Target, a bacteriophage protein or one domain of it: MNEKSNIGNIASGRRIAQCWYSATEYDQIKSVMDDGHKLPSRYEDWRAGAEQREDQVRRAGGTPVRIAFDLAEFRRFCAHFRVPLDADTRSKFAALKSQIDAEAGSEPGTGVH

Starting nanobody: EVQLVESGGGVVQPGGSLRLSCAASGFTVSDYDMYWYRQAAGIERELIAYIMLAGSTGYVDSVKGRFTISRDNSENTMYLQMNSLRAEDTGLYYCARADIELLPRPSSVRIGLHWGQGTLVTVSS

Co-folded model of the target and the binder:
């Protein structure tokens, strides 16, 4: 029987991840989301809001994490878990990727590599 | 029942190559995120490579460019090709299946791991 363990146990409350879109893909990403009508029409408006959320995280003592968004990967995630393409799922997707990054020992903002 | 069996470890000289295999039973490898970990004596297991169910792969910096993770769905097996091996690569290598649980609010996830038994890699002259 293979050993079960919970590695990467509960990402620190200090790291707060959000999906980070590219300007060139934003319209496509918005168009396929189940909640796309709630996303800002313009990328610049989305980005300003996202940067404001990063500032709020920093003021609360946390570390904001930008998770580069890959739509094909997200679609496969949603298909596997049978969940809608919405904000809650995007948050879970970002949390997963952040936890893997933390497990790999990556250091944000170091400038190495 | 879920089982992971690693093989392909052994003794190799610095600069050599090995290919590790992780044969899976009780599940389909392409339906899960799959990881390779290693454990040197006296330290905790460390993640070294992963392949996501969507197909994307990643590596820690210490192995990037030298190790390649892959899977063969027809054989239900994950692989780790290790090239340019160094003494510091010595350790027990484990494959793992990630059991991902989507948690309710706050929006988060929990990752649980099913481990194999490990296969020993020794890099020495």
């Amino acid at each position: 029987m293979n050993e079960k363990s919970n590695i990467g146990n509960i990402a620190s409350g200090r790291r707060i991840a959000q999906c980070w879109y590219s300007a060139t893909e934003y319209d496509q990403i918005k168009s396929v989301m189940d909640d796309g009508h709630k996303l800002p029409s313009r990328y610049e408006d989305w980005r300003a809001g996202a940067e404001q959320r990063e500032d709020q995280v920093r003021r609360a003592g946390g570390t904001p994490v930008r998770i580069a968004f890959d739509l094909a990967e997200f679609r496969r995630f949603c298909a596997h878990f049978r969940v809608p393409l919405d904000a809650d799922t995007r948050s879970k997707f970002a949390a997963l990727k952040s936890q893997i990054d933390a497990e790999a020992g990556s250091e944000p903002g170091t400038g190495v590599h | 029942e879920v089982q992971l069996v690693e093989s392909g470890g052994g003794v190799v000289q610095p600069g050599g190559s090995l290919r590790l295999s992780c044969a899976a039973s009780g599940f389909t490898v392409s339906d899960y995120d799959m990881y390779w970990y290693r454990q040197a004596a006296g330290i905790e297991r460390e993640l070294i490579a992963y392949i996501m169910l969507a197909g994307s792969t990643g590596y820690v910096d210490s192995v990037k460019g030298r190790f390649t993770i892959s899977r063969d769905n027809s054989e239900n097996t994950m692989y780790l090709q290790m090239n340019s091996l160094r003494a510091e690569d010595t350790g027990l290598y484990y494959c793992a299946r990630a059991d991902i649980e989507l948690l309710p609010r706050p929006s988060s996830v929990r990752i649980g791991l099913h481990w194999g038994q490990g296969t020993l890699v020794t890099v020495s002259s």

The site is mostly helical. The target offers hydrophobic side chains (F77, F81, L96, I100) among polar and charged ones (E73, R76, H80, D88, K92, E103). The nanobody's CDR2 lies against target E73 to H80, its CDR3 covers F81 and the stretch from K92 to Q99, and its framework meets E103 and A104. Numbering runs sequentially along each chain, without an antibody scheme. All structures and outcomes here are computed, and none has been measured.

### Candidate 1: position 107

Following S to G at position 107, the complex is predicted to be far less stable. In CDR3, S107 hydrogen-bonds to target D88 and rests against K92. The variant cannot be placed reliably, so lost contacts and a looser loop are only possible explanations.

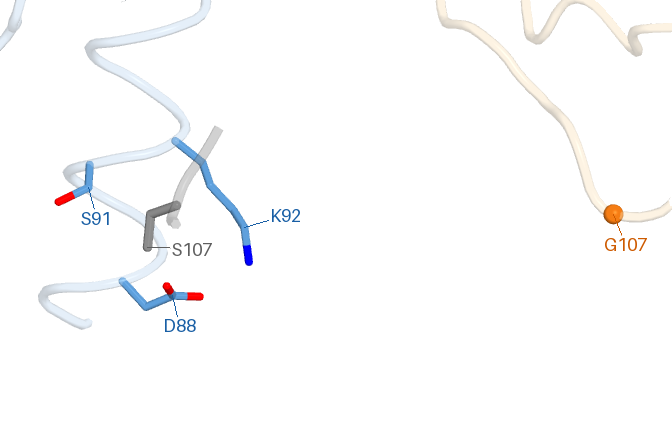
S to G at position 107, overlaid on the earlier pose, with the old side chain gray, the new residue orange and target D88, S91 and K92 blue. Each close-up shows one of several predicted models, with close polar atoms joined by dashes; the text counts only contacts that most of the models share.

### Candidate 2: positions 53, 108 and 113

The variant with L to F at position 53, S to T at position 108 and L to K at position 113 is a stronger predicted binder than the start, and becomes the best design so far. In CDR2, F53 keeps leucine's contacts with target R76 and H80 and also reaches F77 and F81. In CDR3, T108 stays marginal, while K113 forms a salt bridge with target E103 where leucine had no lasting contact. Binder M52 also picks up target K97. Aromatic packing and charge pairing could both help, but neither is isolated.

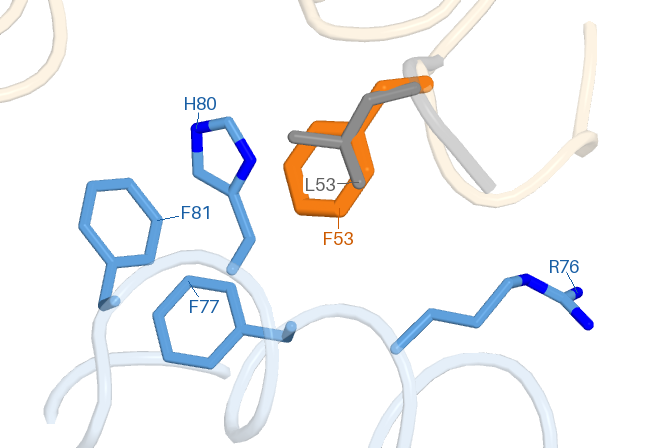
L to F at position 53, with target R76, F77, H80 and F81.

### Candidate 3: position 107

S to G at position 107, on this new background, is a predicted improvement and is carried forward. Serine's hydrogen bond to target D88 gives way to one from the glycine backbone. The same change did badly in candidate 1, so its effect depends on the surrounding sequence, in a way the contacts do not explain.

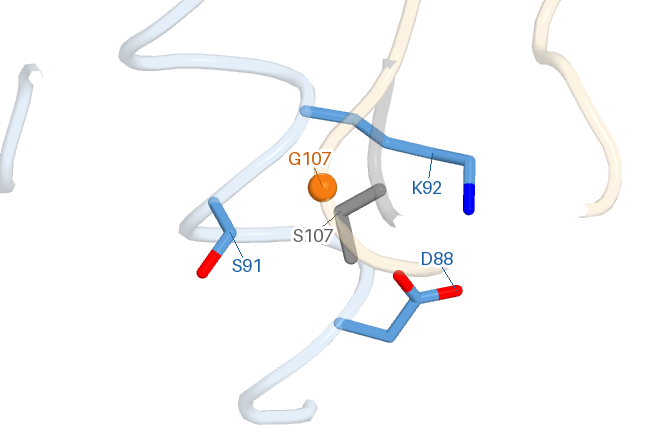
S to G at position 107, with target D88, S91 and K92.

### Candidate 4: positions 108, 109 and 111

For predicted binding, combining T to D at position 108, V to Y at position 109 and I to G at position 111 is highly detrimental. Binder T108 only grazes target K92, but V109 sits against K92, A95 and L96, and I111 against L96 and Q99. No reliable pose emerges. Tyrosine may crowd the helix while glycine strips away packing, though the blame cannot be divided.

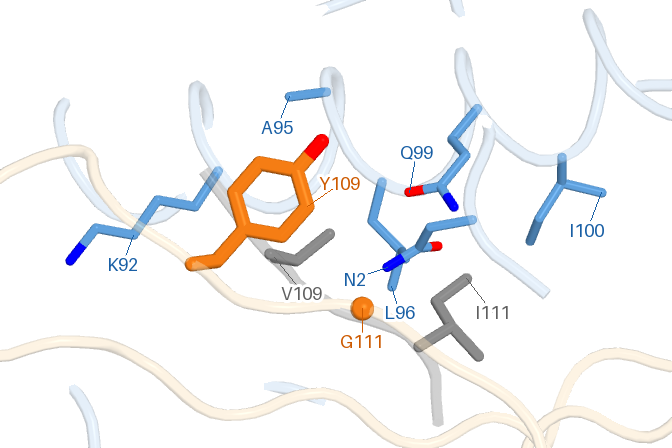
V to Y at position 109 and I to G at position 111, with target residues including K92, A95, L96 and Q99.

### Candidate 5: positions 50, 54 and 103

After Y to R at position 50, A to Y at position 54 and L to W at position 103, the modelled complex is much less stable. Binder R50 still touches target I100, Y54 still engages E73 and R76, and W103 keeps the backbone hydrogen bond to K92. Elsewhere, binder Y37, M52 and F53 lose their packing against target E103, I100 and F77 respectively, which suggests that the new side chains disturb the wider fit.

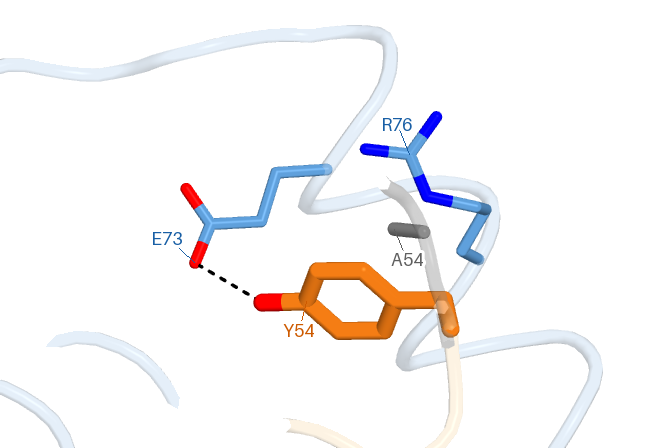
A to Y at position 54, with target E73 and R76.

### Candidate 6: position 31

The variant with D to E at position 31 is expected to bind about as well as the best design so far, and is not kept. Either acid at this CDR1 position only brushes target H80, so the extra length seems to have little to act on.

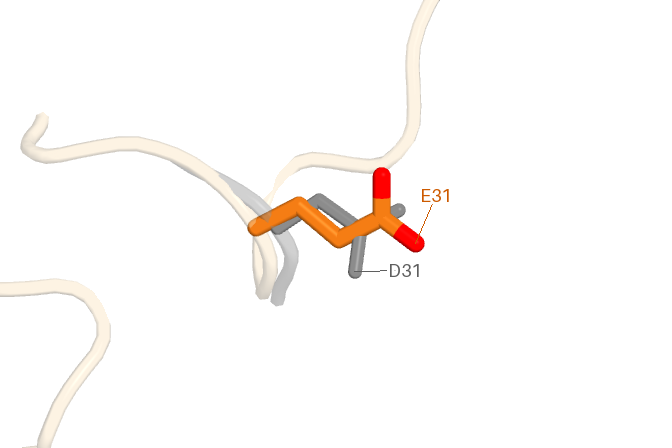
D to E at position 31, with no target residue near enough to draw.

### Candidate 7: position 102

L to I at position 102 is a large predicted regression. Leucine in this CDR3 position nestles against target F81, V83 and K92, while isoleucine meets F77, F81 and K92. Branching nearer the backbone may alter the loop's fit, but such similar contacts do not account for the size of the drop.

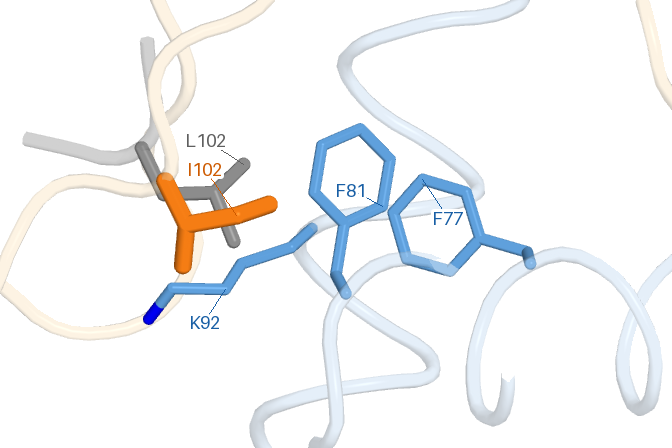
L to I at position 102, the old binder overlaid on the new pose, with target F77, F81 and K92.

### Candidate 8: position 31

As far as computed binding goes, D to N at position 31 is neutral, and D31 stays. Asparagine makes the same glancing contact with target H80, suggesting that the negative charge matters little here.

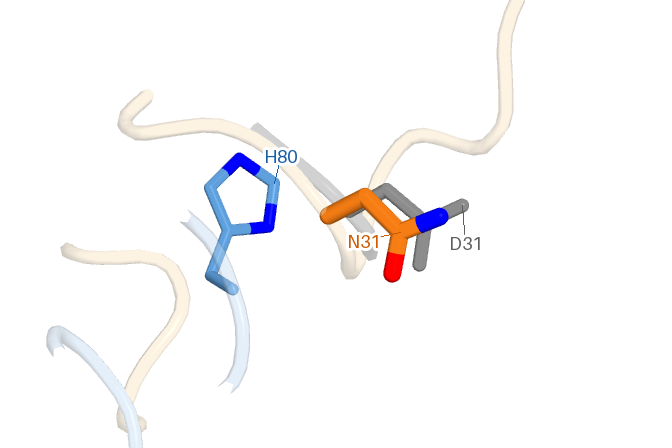
D to N at position 31, with target H80.

### Candidate 9: positions 53, 54 and 100

With F to T at position 53, A to D at position 54 and I to M at position 100, the predicted complex is far less stable. Beforehand, binder F53 covers target R76, F77 and H80, A54 touches target E73, and binder I100 lies against target F81 and L96. The variant has no trustworthy pose. Losing the ring and putting an acid beside target E73 are plausible costs, and methionine's share is unknown.

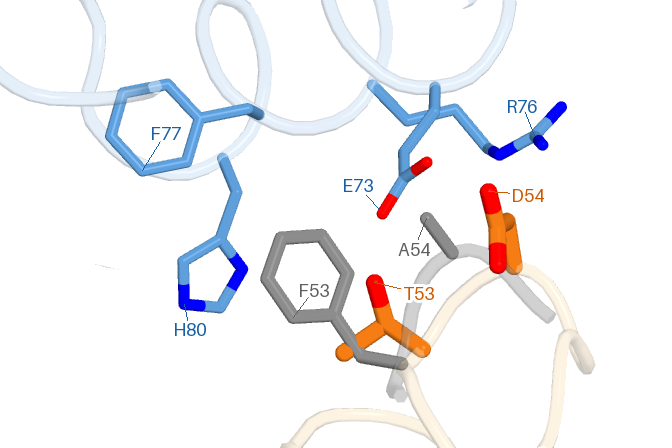
F to T at position 53 and A to D at position 54, overlaid on the earlier pose, with target E73, R76, F77 and H80.

### Candidate 10: position 102

The variant with L to F at position 102 is a weaker predicted binder than the best design so far. The ring keeps leucine's contacts and adds target F77, and binder D31 engages target H80. However, binder L103 loses its backbone hydrogen bond to target K92, and A54 its packing against E73. The larger side chain may win local contact by shifting the rest of the interface.

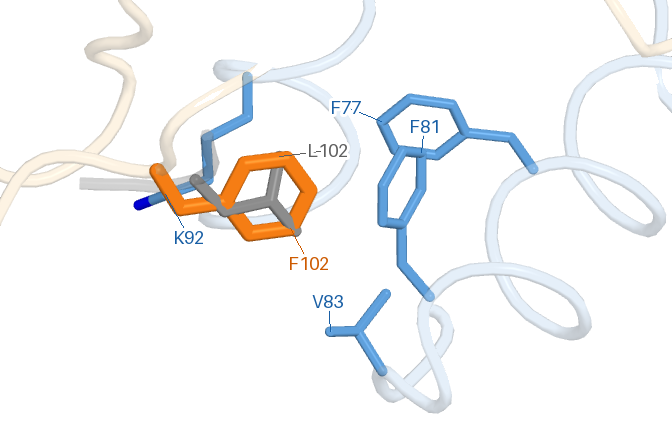
L to F at position 102, with target F77, F81, V83 and K92.

### Candidate 11: position 109

V to N at position 109 is a major step back in predicted binding. Valine fits against target K92, A95 and L96, with a backbone hydrogen bond to Q99. Asparagine holds no consistent contact, and the nanobody sits differently. A polar amide probably suits this largely nonpolar patch poorly.

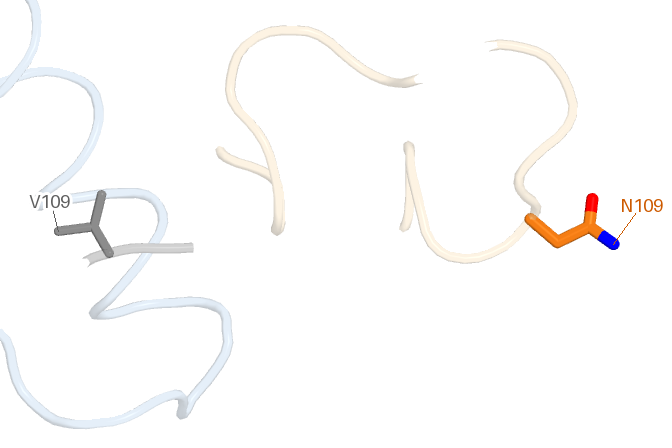
V to N at position 109, the old binder overlaid on the new pose, with no target residue near enough to draw.

### Candidate 12: position 107

For modelled binding, G to Y at position 107 is strongly detrimental. Glycine has a backbone hydrogen bond to target D88, whereas the tyrosine variant finds no dependable placement. The ring may be too bulky where the loop approaches the target so closely.

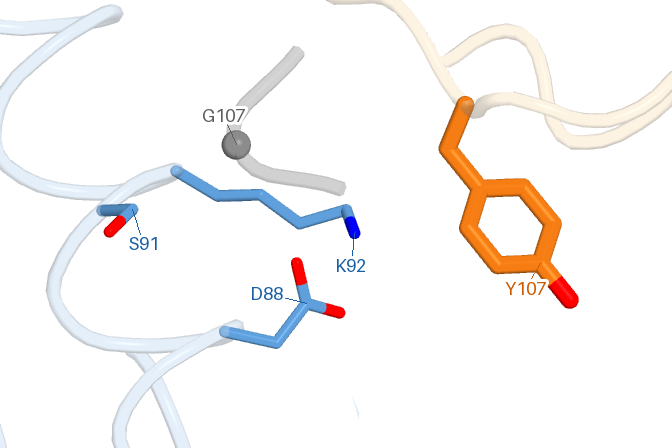
G to Y at position 107, overlaid on the earlier pose, with target D88, S91 and K92.

### Candidate 13: positions 54, 106 and 111

Following A to D at position 54, P to E at position 106 and I to P at position 111, the computed complex is much less stable. With no convincing pose, only the old contacts offer clues. Binder A54 adjoins target E73 and P106 skims D88 and K92, so both new acids could meet like charges. Proline may also distort the backbone where I111 rests on target L96 and Q99.

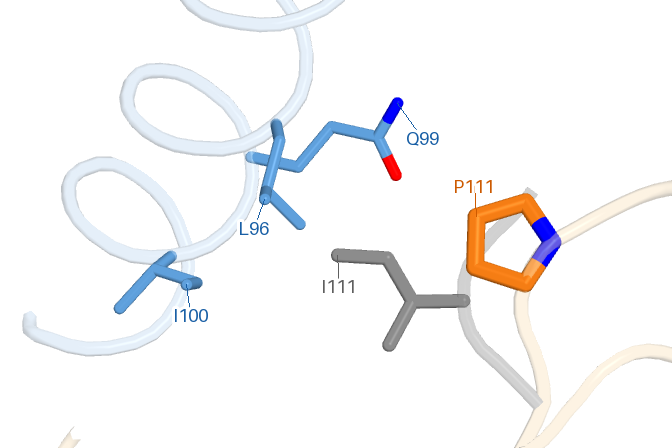
I to P at position 111, overlaid on the earlier pose, with target L96, Q99 and I100.

### Candidate 14: position 33

The variant with D to I at position 33 is predicted to bind more strongly, and replaces candidate 3 as the best design so far. Aspartate in this CDR1 position has no persistent partner, while isoleucine reaches target L96 and I100, likely extending the hydrophobic interface.

The surroundings adjust too. Binder D31 and Y32 engage target H80, and M52 moves from target I100 to E73. Binder A54 and G107 give up backbone hydrogen bonds to target R76 and D88 respectively.

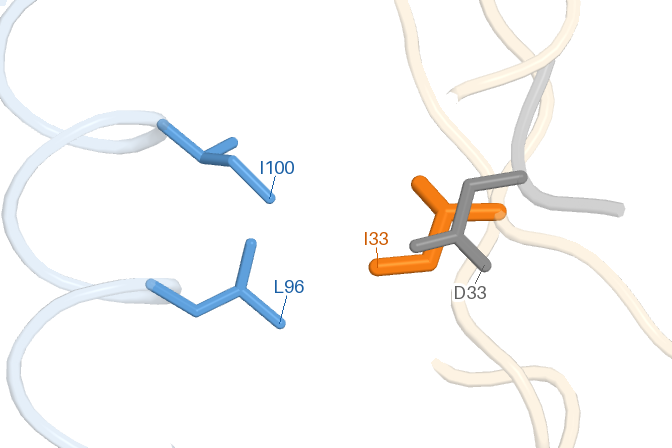
D to I at position 33, with target L96 and I100.

### Candidate 15: position 102

L to I at position 102 now brings no real change in predicted binding, and L102 stays. Both side chains contact target F77, F81 and K92, and in the variant binder R105 comes near the like-charged target R14. Only I33 separates this from candidate 7, so its added packing may make the interface more forgiving.

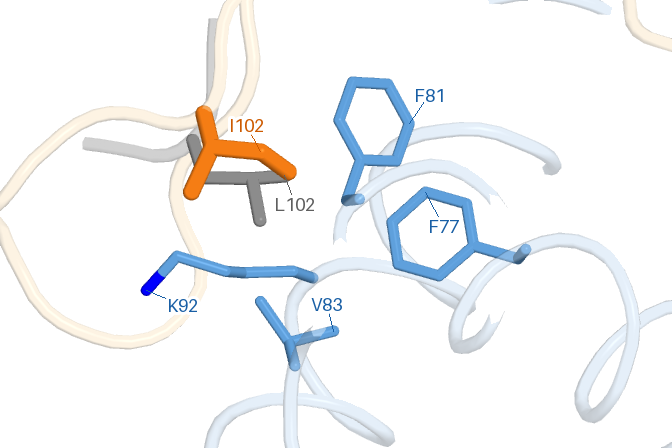
L to I at position 102, with target F77, F81, V83 and K92.

### Candidate 16: position 105

As far as predicted binding goes, R to L at position 105 is neutral, and it is not adopted. Either residue at this CDR3 position leans on target N9, a contact that apparently needs no positive charge.

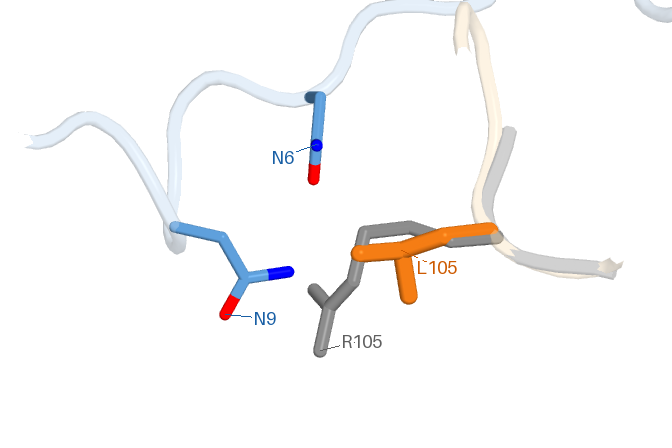
R to L at position 105, with target N6 and N9.

### Candidate 17: position 52

After M to H at position 52, the modelled complex is less stable. Histidine keeps the contact with target E73 and adds K97, while binder Y50 and G107 gain hydrogen bonds to target D101 and D88. But binder F53, A54 and G55 all lose backbone hydrogen bonds to target E73. The rigid ring may unseat a CDR2 turn that flexible methionine accommodates.

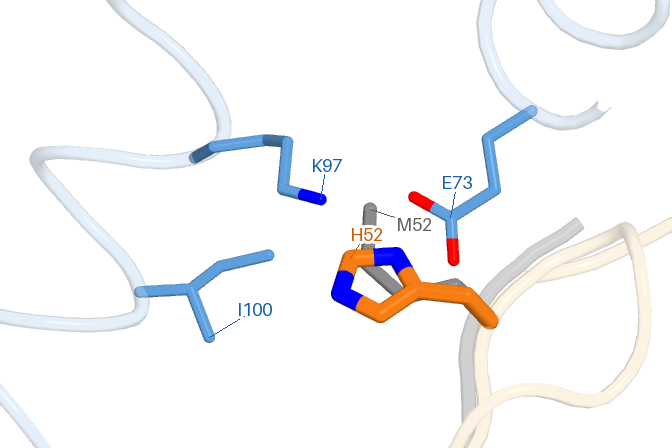
M to H at position 52, with target E73, K97 and I100.

### Candidate 18: position 31

The variant with D to E at position 31 is predicted to be about equivalent to the best design so far, so D31 remains. Both residues hydrogen-bond to target H80 through the backbone, which probably explains why side-chain length matters little.

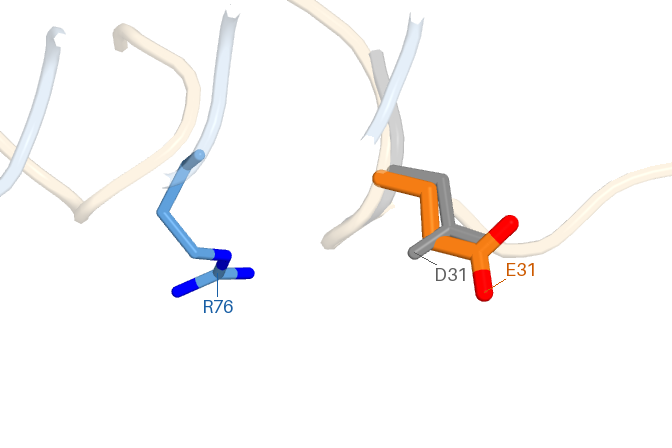
D to E at position 31, with target R76.

### What the target wants

The best design overall is candidate 14, which carries I33, F53, G107, T108 and K113 and is predicted to bind far better than the start, with a confidently modelled interface.

Its sequence: EVQLVESGGGVVQPGGSLRLSCAASGFTVSDYIMYWYRQAAGIERELIAYIMFAGSTGYVDSVKGRFTISRDNSENTMYLQMNSLRAEDTGLYYCARADIELLPRPGTVRIGKHWGQGTLVTVSS

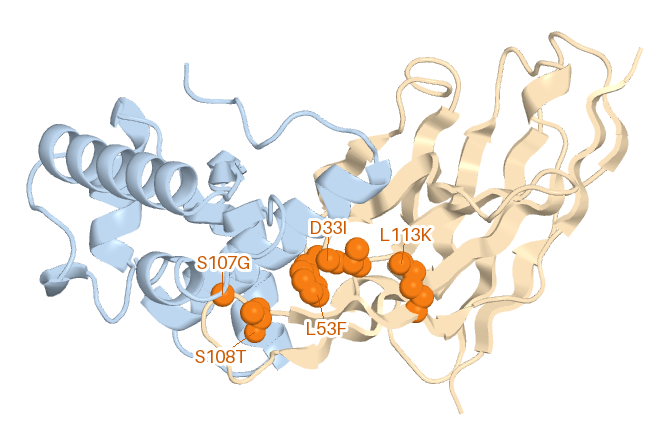
The whole final complex, with the target pale blue, the binder pale orange and side chains that differ from the start as orange spheres.

The predictions favor hydrophobic cover over target F77, F81, L96 and I100, supplied by binder I33, F53, I100, L102, V109 and I111. Single changes support isoleucine at 33, valine at 109 and leucine at 102, where isoleucine is tolerated only alongside I33. The aromatic F53 and the K113 salt bridge to target E103 are favored as part of a group. Around this core, the models favor M52 with a CDR2 backbone that hydrogen-bonds to target E73, and a small residue at 107, with glycine preferred once F53, T108 and K113 are present.

Binder positions 31 and 105 tolerate the substitutions tried. The predictions argue against aromatic bulk at 102 or 107, asparagine at 109 and histidine at 52. An acid at 54 and glycine or proline at 111 also look risky, although they appear only in combined changes.